# Nanobody variants against a RelE/ParE family toxin

The target was a type II toxin-antitoxin system RelE/ParE family toxin from Bacteroidota.

Target sequence: MAYRLQFFDEVIVDIQEAKNWYKEQKDGLEIKFSLAVEIALERITKFPTAYSIRYKNIRLIYTKTFPYVIHYYVDELHQLVVITAIVHRKRHPDTARKRV

Starting nanobody, numbered sequentially along the chain: EVQLVESGGGLVQPGGSLTLSCAASGFTFSFYSMAWYRQAPGKKRELVAGILIGGLALYADSVKGRFTISRDNAKNSVYLQMNSLRAEDTAVYYCAAAQYLLGLLLGAIDYWGQGTLVTVSS

Folding the sequences together gives this model.
Amino acid sequence: MAYRLQFFDEVIVDIQEAKNWYKEQKDGLEIKFSLAVEIALERITKFPTAYSIRYKNIRLIYTKTFPYVIHYYVDELHQLVVITAIVHRKRHPDTARKRV
Amino acid sequence: EVQLVESGGGLVQPGGSLTLSCAASGFTFSFYSMAWYRQAPGKKRELVAGILIGGLALYADSVKGRFTISRDNAKNSVYLQMNSLRAEDTAVYYCAAAQYLLGLLLGAIDYWGQGTLVTVSS
């Protein structure tokens, strides 16, 4: 049974920044980035506890091909995967940590 | 020609339920992610719920646990089940189609419907 997704508002900004950056590098990269994010999101909604907790109640999954990390927690009561950040893996850890 | 036709809007009491439907034609429905957006008077159009090509559903925080999106690729249709309705849910609800998750989330929508009005009042 697949979980549903919910996003923090800050994630919309994360996605906009990444999309703009990749589009500036080359038309079409933002689409491939979007597909990589979708694949990772499908993985964690099918297997929400497959990856270990890394800080507080937050787990991480890395996108393929693109160097981004998706931060999320699992709300088992409501069967939700709640996305808290989608950021470049070289970003300062405090960027995502301070949101929770 | 591409058409997204919403139906099921109307007047409902607080705490009530309503099901919106959107019938799509003129494009390959199964290649598109679908969403419901809404716009209250004087406010910006906002994402309510989305459903990706593979069936993965996502929701705005404001409708958590109250709304359910689903799709039926055989009928080229997307649905929004709205439960526990509140006055702040009053809006015109729009069906939307986008090829990519980023478009769906950021409002970069390929096709919009005409909208259906939902009014929640006593």

Each effect came from comparing predicted interfaces, so structures and outcomes alike were computed rather than measured.

## Round 1: Y100G

Variant Y100G was predicted to behave as a severely compromised binder relative to the starting design. Y100, in the binder's CDR3, had rested against target I31, and with glycine there the binder could not be placed reliably. Losing the ring and loosening the backbone may both have contributed.

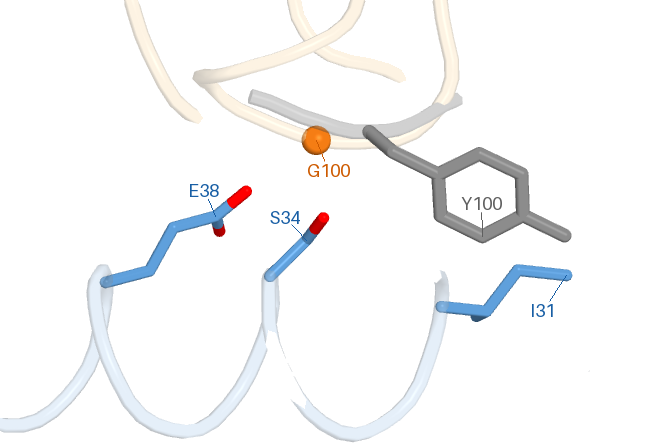
Y100G, with the old side chain in gray, the new residue in orange and target I31, S34 and E38 in blue. These views use one predicted model apiece and draw its polar contacts as dashes; only those that persist from model to model count as bonds in the text.

## Round 2: L101Y

Predicted affinity for the L101Y variant fell sharply. The CDR3 leucine had lain against target E38, whereas the tyrosine variant had no dependable binding mode. The larger, more rigid ring probably fitted poorly against that helix. The starting design remained the running best.

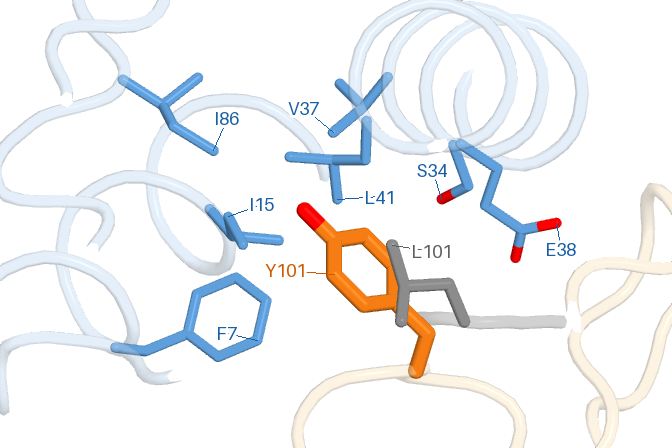
L101Y among target residues including S34, V37, E38 and L41.

## Round 3: L102F

L102F rendered the binder far more potent in predicted binding and was carried forward. In CDR3, L102 had touched target I15, K19 and S34, with a backbone hydrogen bond to S34. Phenylalanine kept all of these and reached target F33 and V37, while binder L105 gained contact with target I15. The ring appeared to fill a largely hydrophobic pocket between helices that leucine had only partly occupied.

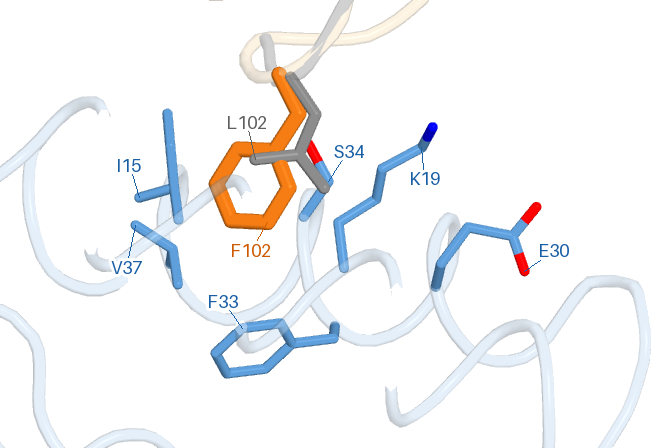
L102F with target I15, K19, F33, S34 and V37.

## Round 4: Y100G

With F102 in place, variant Y100G behaved in the predictions as a weaker binder than the running best. Tyrosine's packing on target I31 and L35 gave way to a glancing contact with E38, and binder F102 lost its backbone hydrogen bond to target S34. Binder L101 gained a backbone hydrogen bond to target E38 and binder L105 reached target I12, but this apparent shift of the loop did not compensate.

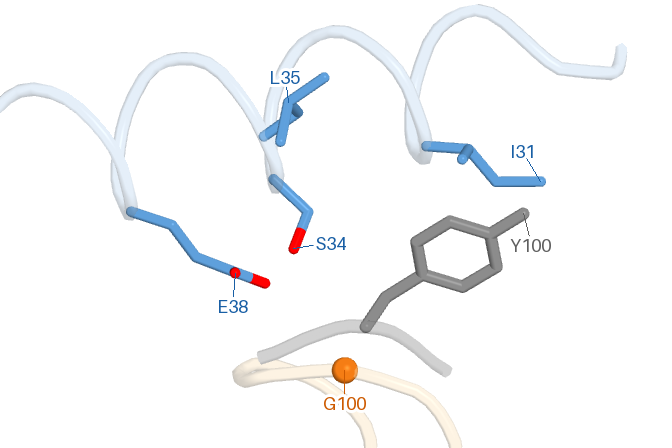
Y100G beside target I31, S34, L35 and E38.

## Round 5: L106I

Computed affinity for the L106I variant dropped steeply. L106, in CDR3, had sat against target I15 and Q16, and its replacement left the complex uncertain. Both side chains are hydrophobic and equal in size, which suggested that branching next to the backbone was the problem.

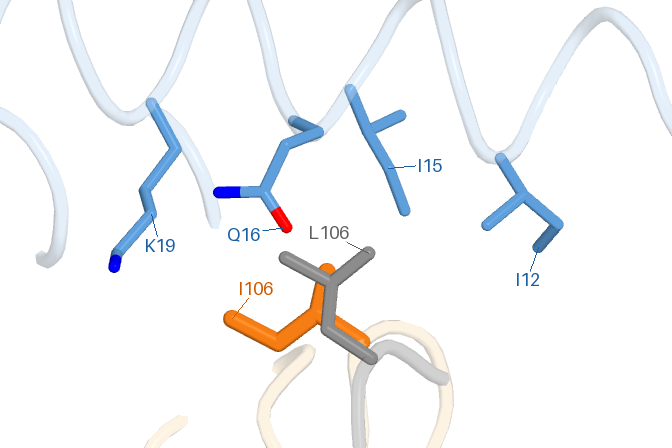
L106I, laid onto the earlier design's pose, with target I12, I15, Q16 and K19.

## Round 6: Y100I

Y100I left the binder much less potent in modelled binding. Tyrosine had covered target I31 and L35, but no convincing arrangement emerged with isoleucine. Since glycine had cost less in the same background, lost packing alone seemed an insufficient explanation, and the β-branched side chain may also have strained the loop.

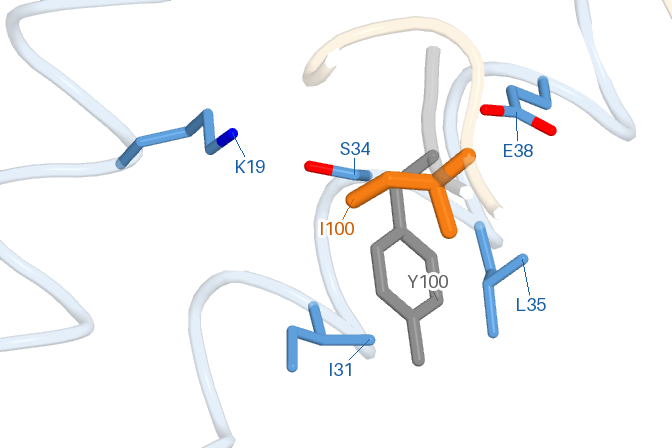
Y100I near target I31, S34, L35 and E38.

## Round 7: F102W

Variant F102W was modelled as a much poorer binder. Tryptophan still touched target I15, K19, F33 and S34 and added A18, but lost V37 and the backbone hydrogen bond to S34. Although binder L101 gained a backbone hydrogen bond to target E38, binder L52, L56 and L105 lost their contacts with target E38, E42 and I15, respectively. The bulkier ring probably sat differently in the pocket and disturbed the wider interface.

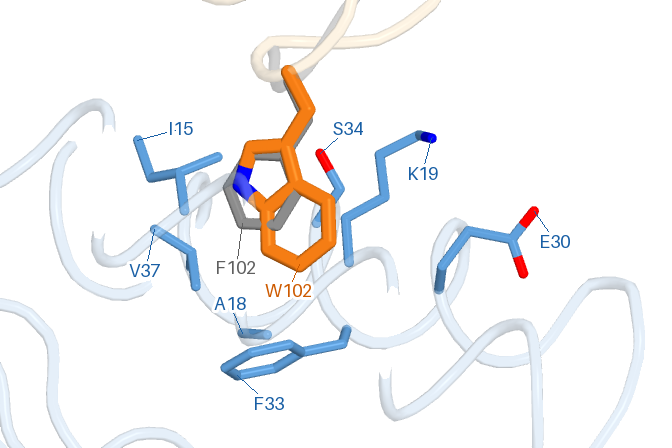
F102W with target I15, A18, K19, F33, S34 and V37.

## Round 8: F102V

Predicted affinity for the F102V variant went down substantially. Phenylalanine had bridged from target I15 and K19 to F33, S34 and V37, whereas valine gave no trustworthy placement. It was likely too short to span that gap.

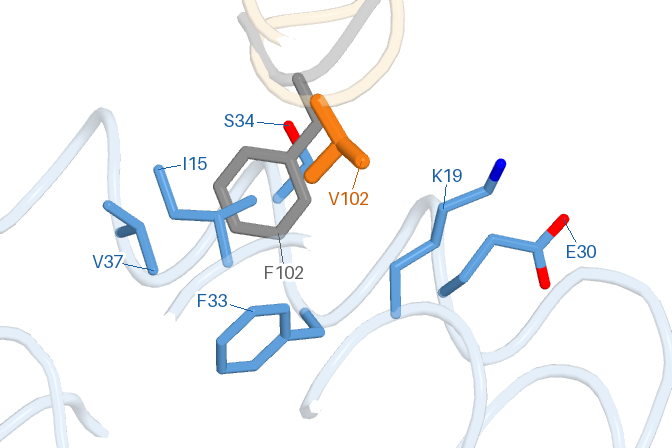
F102V facing target I15, K19, F33, S34 and V37.

## Round 9: L52R

L52R was predicted to make the binder far less potent at binding the target. L52, in CDR2, had leaned on target E38, and the arginine variant did not settle into a clear complex. A nearby glutamate did not guarantee a useful salt bridge, perhaps because the site favored compact packing over a long, charged side chain.

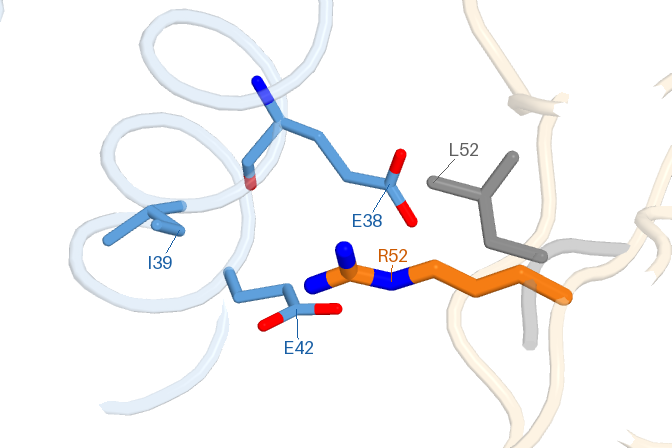
L52R, laid onto the earlier design's pose, with target E38, I39 and E42.

## Round 10: L58N

Variant L58N behaved as a badly compromised binder in the predictions. L58, in CDR2, had covered L5 and F7 on a target strand, and with asparagine the binding mode became unclear. A polar amide presumably suited this hydrophobic patch poorly. It may also have unsettled binder A57 and Y59, whose backbones had paired with that of target L5.

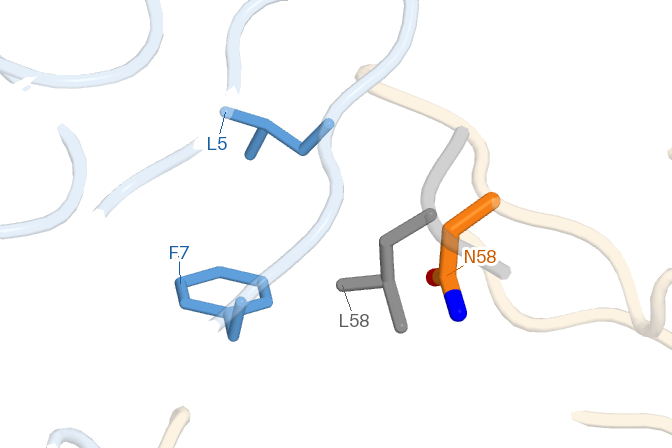
L58N beside target L5 and F7.

## Round 11: G54S

Predicted affinity for the G54S variant went up, and the edit joined L102F in the running best. G54, in CDR2, had made no consistent contact with the target, while serine formed a hydrogen bond to target E42. Its small hydroxyl group seemed to reach the carboxylate without crowding the existing contacts.

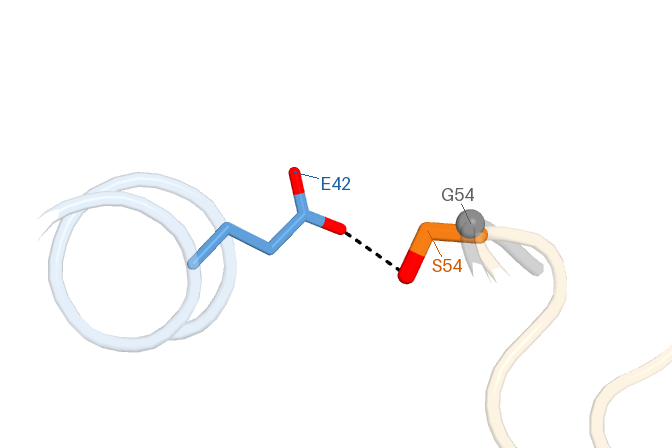
G54S with target E42.

## Round 12: F102L

The reversion F102L rendered the binder much less potent in computed binding. Leucine kept target I15, S34 and the backbone hydrogen bond and picked up K19 and E30, while binder L106 also gained target K19. However, target F33 and V37 were lost, reinforcing the inference that reaching these hydrophobic residues mattered more than touching charged neighbors.

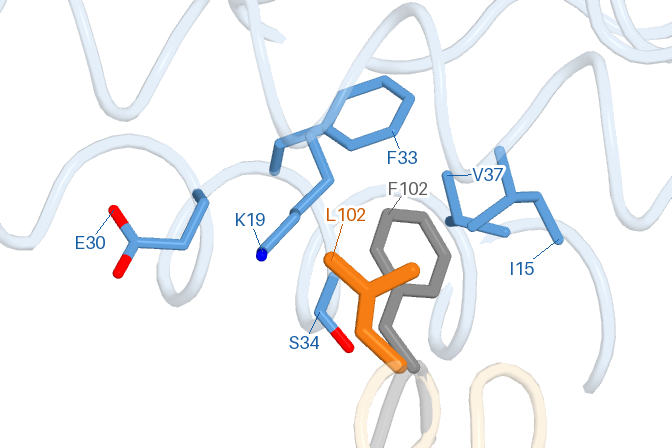
F102L with target I15, K19, E30, F33, S34 and V37.

## Round 13: F102S

Variant F102S was expected to be a far weaker binder. Phenylalanine had engaged target I15, F33, S34 and V37, but the serine variant could not be positioned with confidence. A small polar side chain would probably leave that pocket empty.

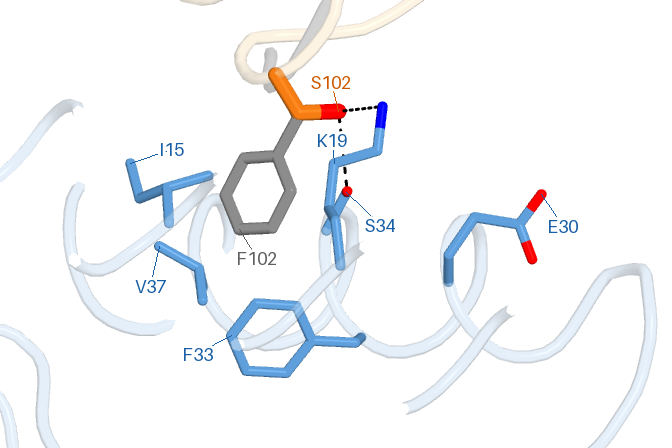
F102S facing target I15, F33, S34 and V37.

## Round 14: L106Q

Modelled affinity for the L106Q variant fell markedly. Like leucine, glutamine lay against target I15 and Q16, and it added a hydrogen bond to the backbone of target I12. Binder D61, in the framework, stopped packing against target Q6. These modest changes did not readily explain so large a loss, though partly burying an amide may have cost more than the new bond returned.

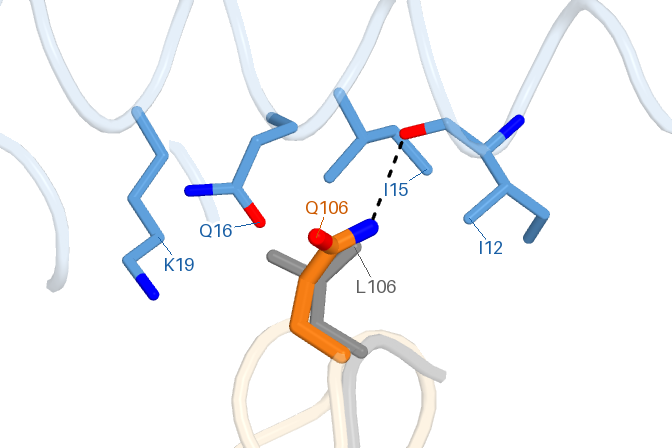
L106Q with target I12, I15, Q16 and K19.

## Round 15: L56F

L56F greatly reduced the binder's predicted binding potency. L56, in CDR2, had nestled between L5 on the target's strand and E42 and T45 on its helix. Phenylalanine yielded no well-defined complex, suggesting that this groove lacked room for a rigid ring.

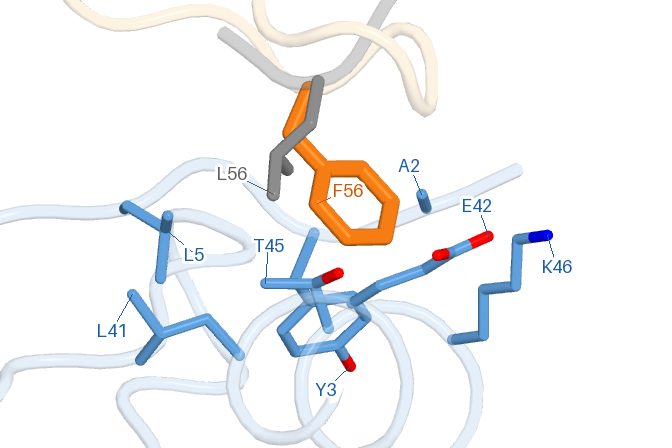
L56F among target residues including L5, L41, E42 and T45.

## Round 16: Y100G

With both S54 and F102 present, variant Y100G was again predicted to be a compromised binder. Packing on target I31 disappeared, glycine only grazed target E38, and binder F102 lost its backbone hydrogen bond to target S34. As in round 4, the new links from binder L101 to target E38 and from binder L105 to target I12 did not offset the loss. Tyrosine may therefore have helped to position the loop.

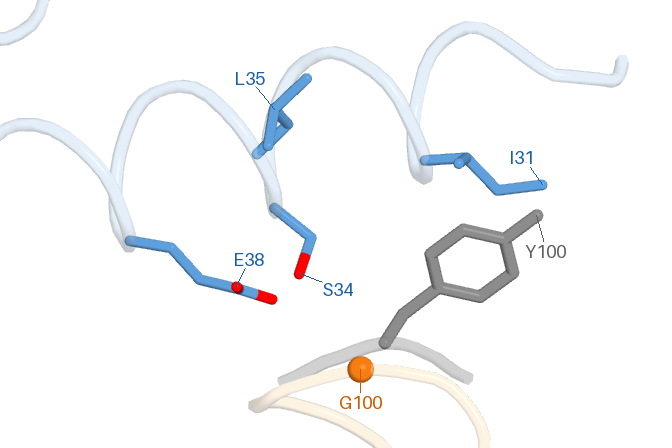
Y100G near target I31, S34, L35 and E38.

## Round 17: A108E

Computed affinity for the A108E variant rose, and the edit was carried forward. A108, in CDR3, had lacked a stable partner on the target, whereas glutamate formed a salt bridge with target K19. The longer, acidic side chain apparently matched a positive charge at the rim of the pocket holding binder F102.

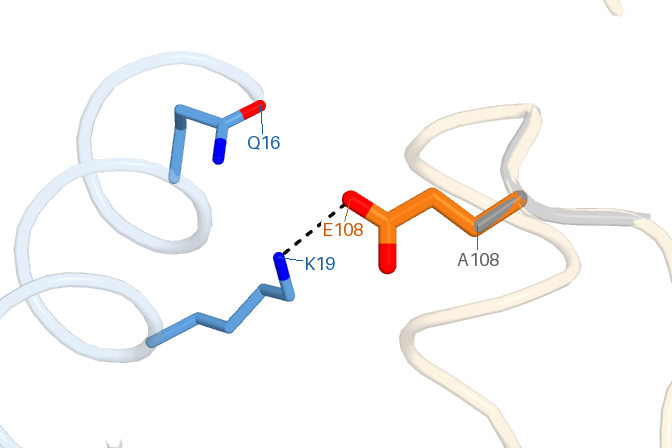
A108E with target Q16 and K19.

## Round 18: F102K

F102K rendered the binder far less potent in predicted binding. The ring had contacted target I15, K19, F33, S34 and V37, and lysine left the binder's placement unresolved. Putting a positive charge in a hydrophobic pocket, next to target K19, was probably unfavorable on both counts.

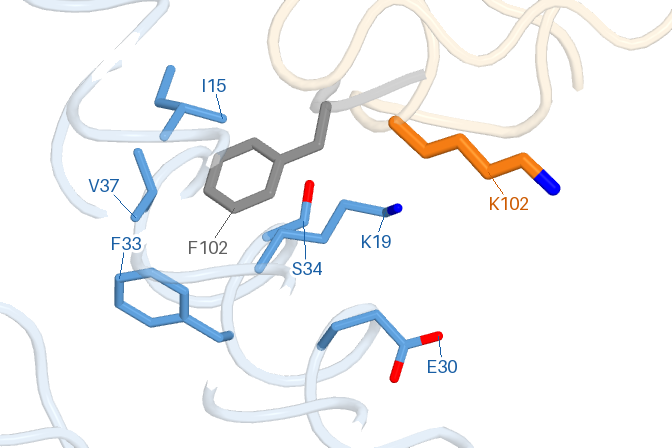
F102K, laid onto the earlier design's pose, with target I15, K19, F33, S34 and V37.

## The best design

The best design overall was G54S+L102F+A108E. It was predicted to bind far better than the start, with a confidently modelled interface.

Final sequence: EVQLVESGGGLVQPGGSLTLSCAASGFTFSFYSMAWYRQAPGKKRELVAGILISGLALYADSVKGRFTISRDNAKNSVYLQMNSLRAEDTAVYYCAAAQYLFGLLLGEIDYWGQGTLVTVSS

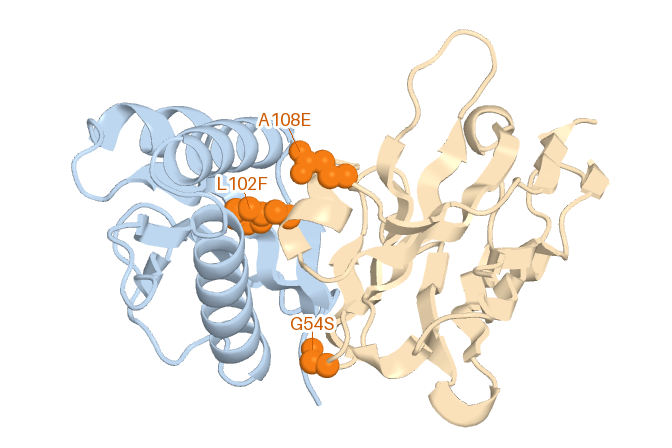
The whole final complex, with the target in pale blue, the binder in pale orange and the side chains changed by G54S+L102F+A108E as orange spheres.

## What this target wants from a binder

The predictions favored closely fitted hydrophobic side chains in CDR3. Phenylalanine was the best residue tried at binder position 102, reaching target I15, F33 and V37 while its backbone bonded to S34. Around it, the preferred residues were tyrosine at 100 against target I31, leucine at 101 against target E38 and leucine at 106 against target I15 and Q16. Binder L105 covered target F7 but was never varied.

In CDR2, the predictions favored leucine at 52, 56 and 58, with the latter two lying on the target strand around L5 and the backbones of binder A57 and Y59 pairing with it. Polar additions helped where the binder had lacked a steady contact: serine at 54 for target E42 and glutamate at 108 for target K19.

The predictions disfavored larger rings at binder positions 56, 101 and 102, β-branched residues at 100, 102 and 106, glycine at 100 and smaller side chains at 102. They also opposed every polar or charged replacement tried at 52, 58, 102 and 106.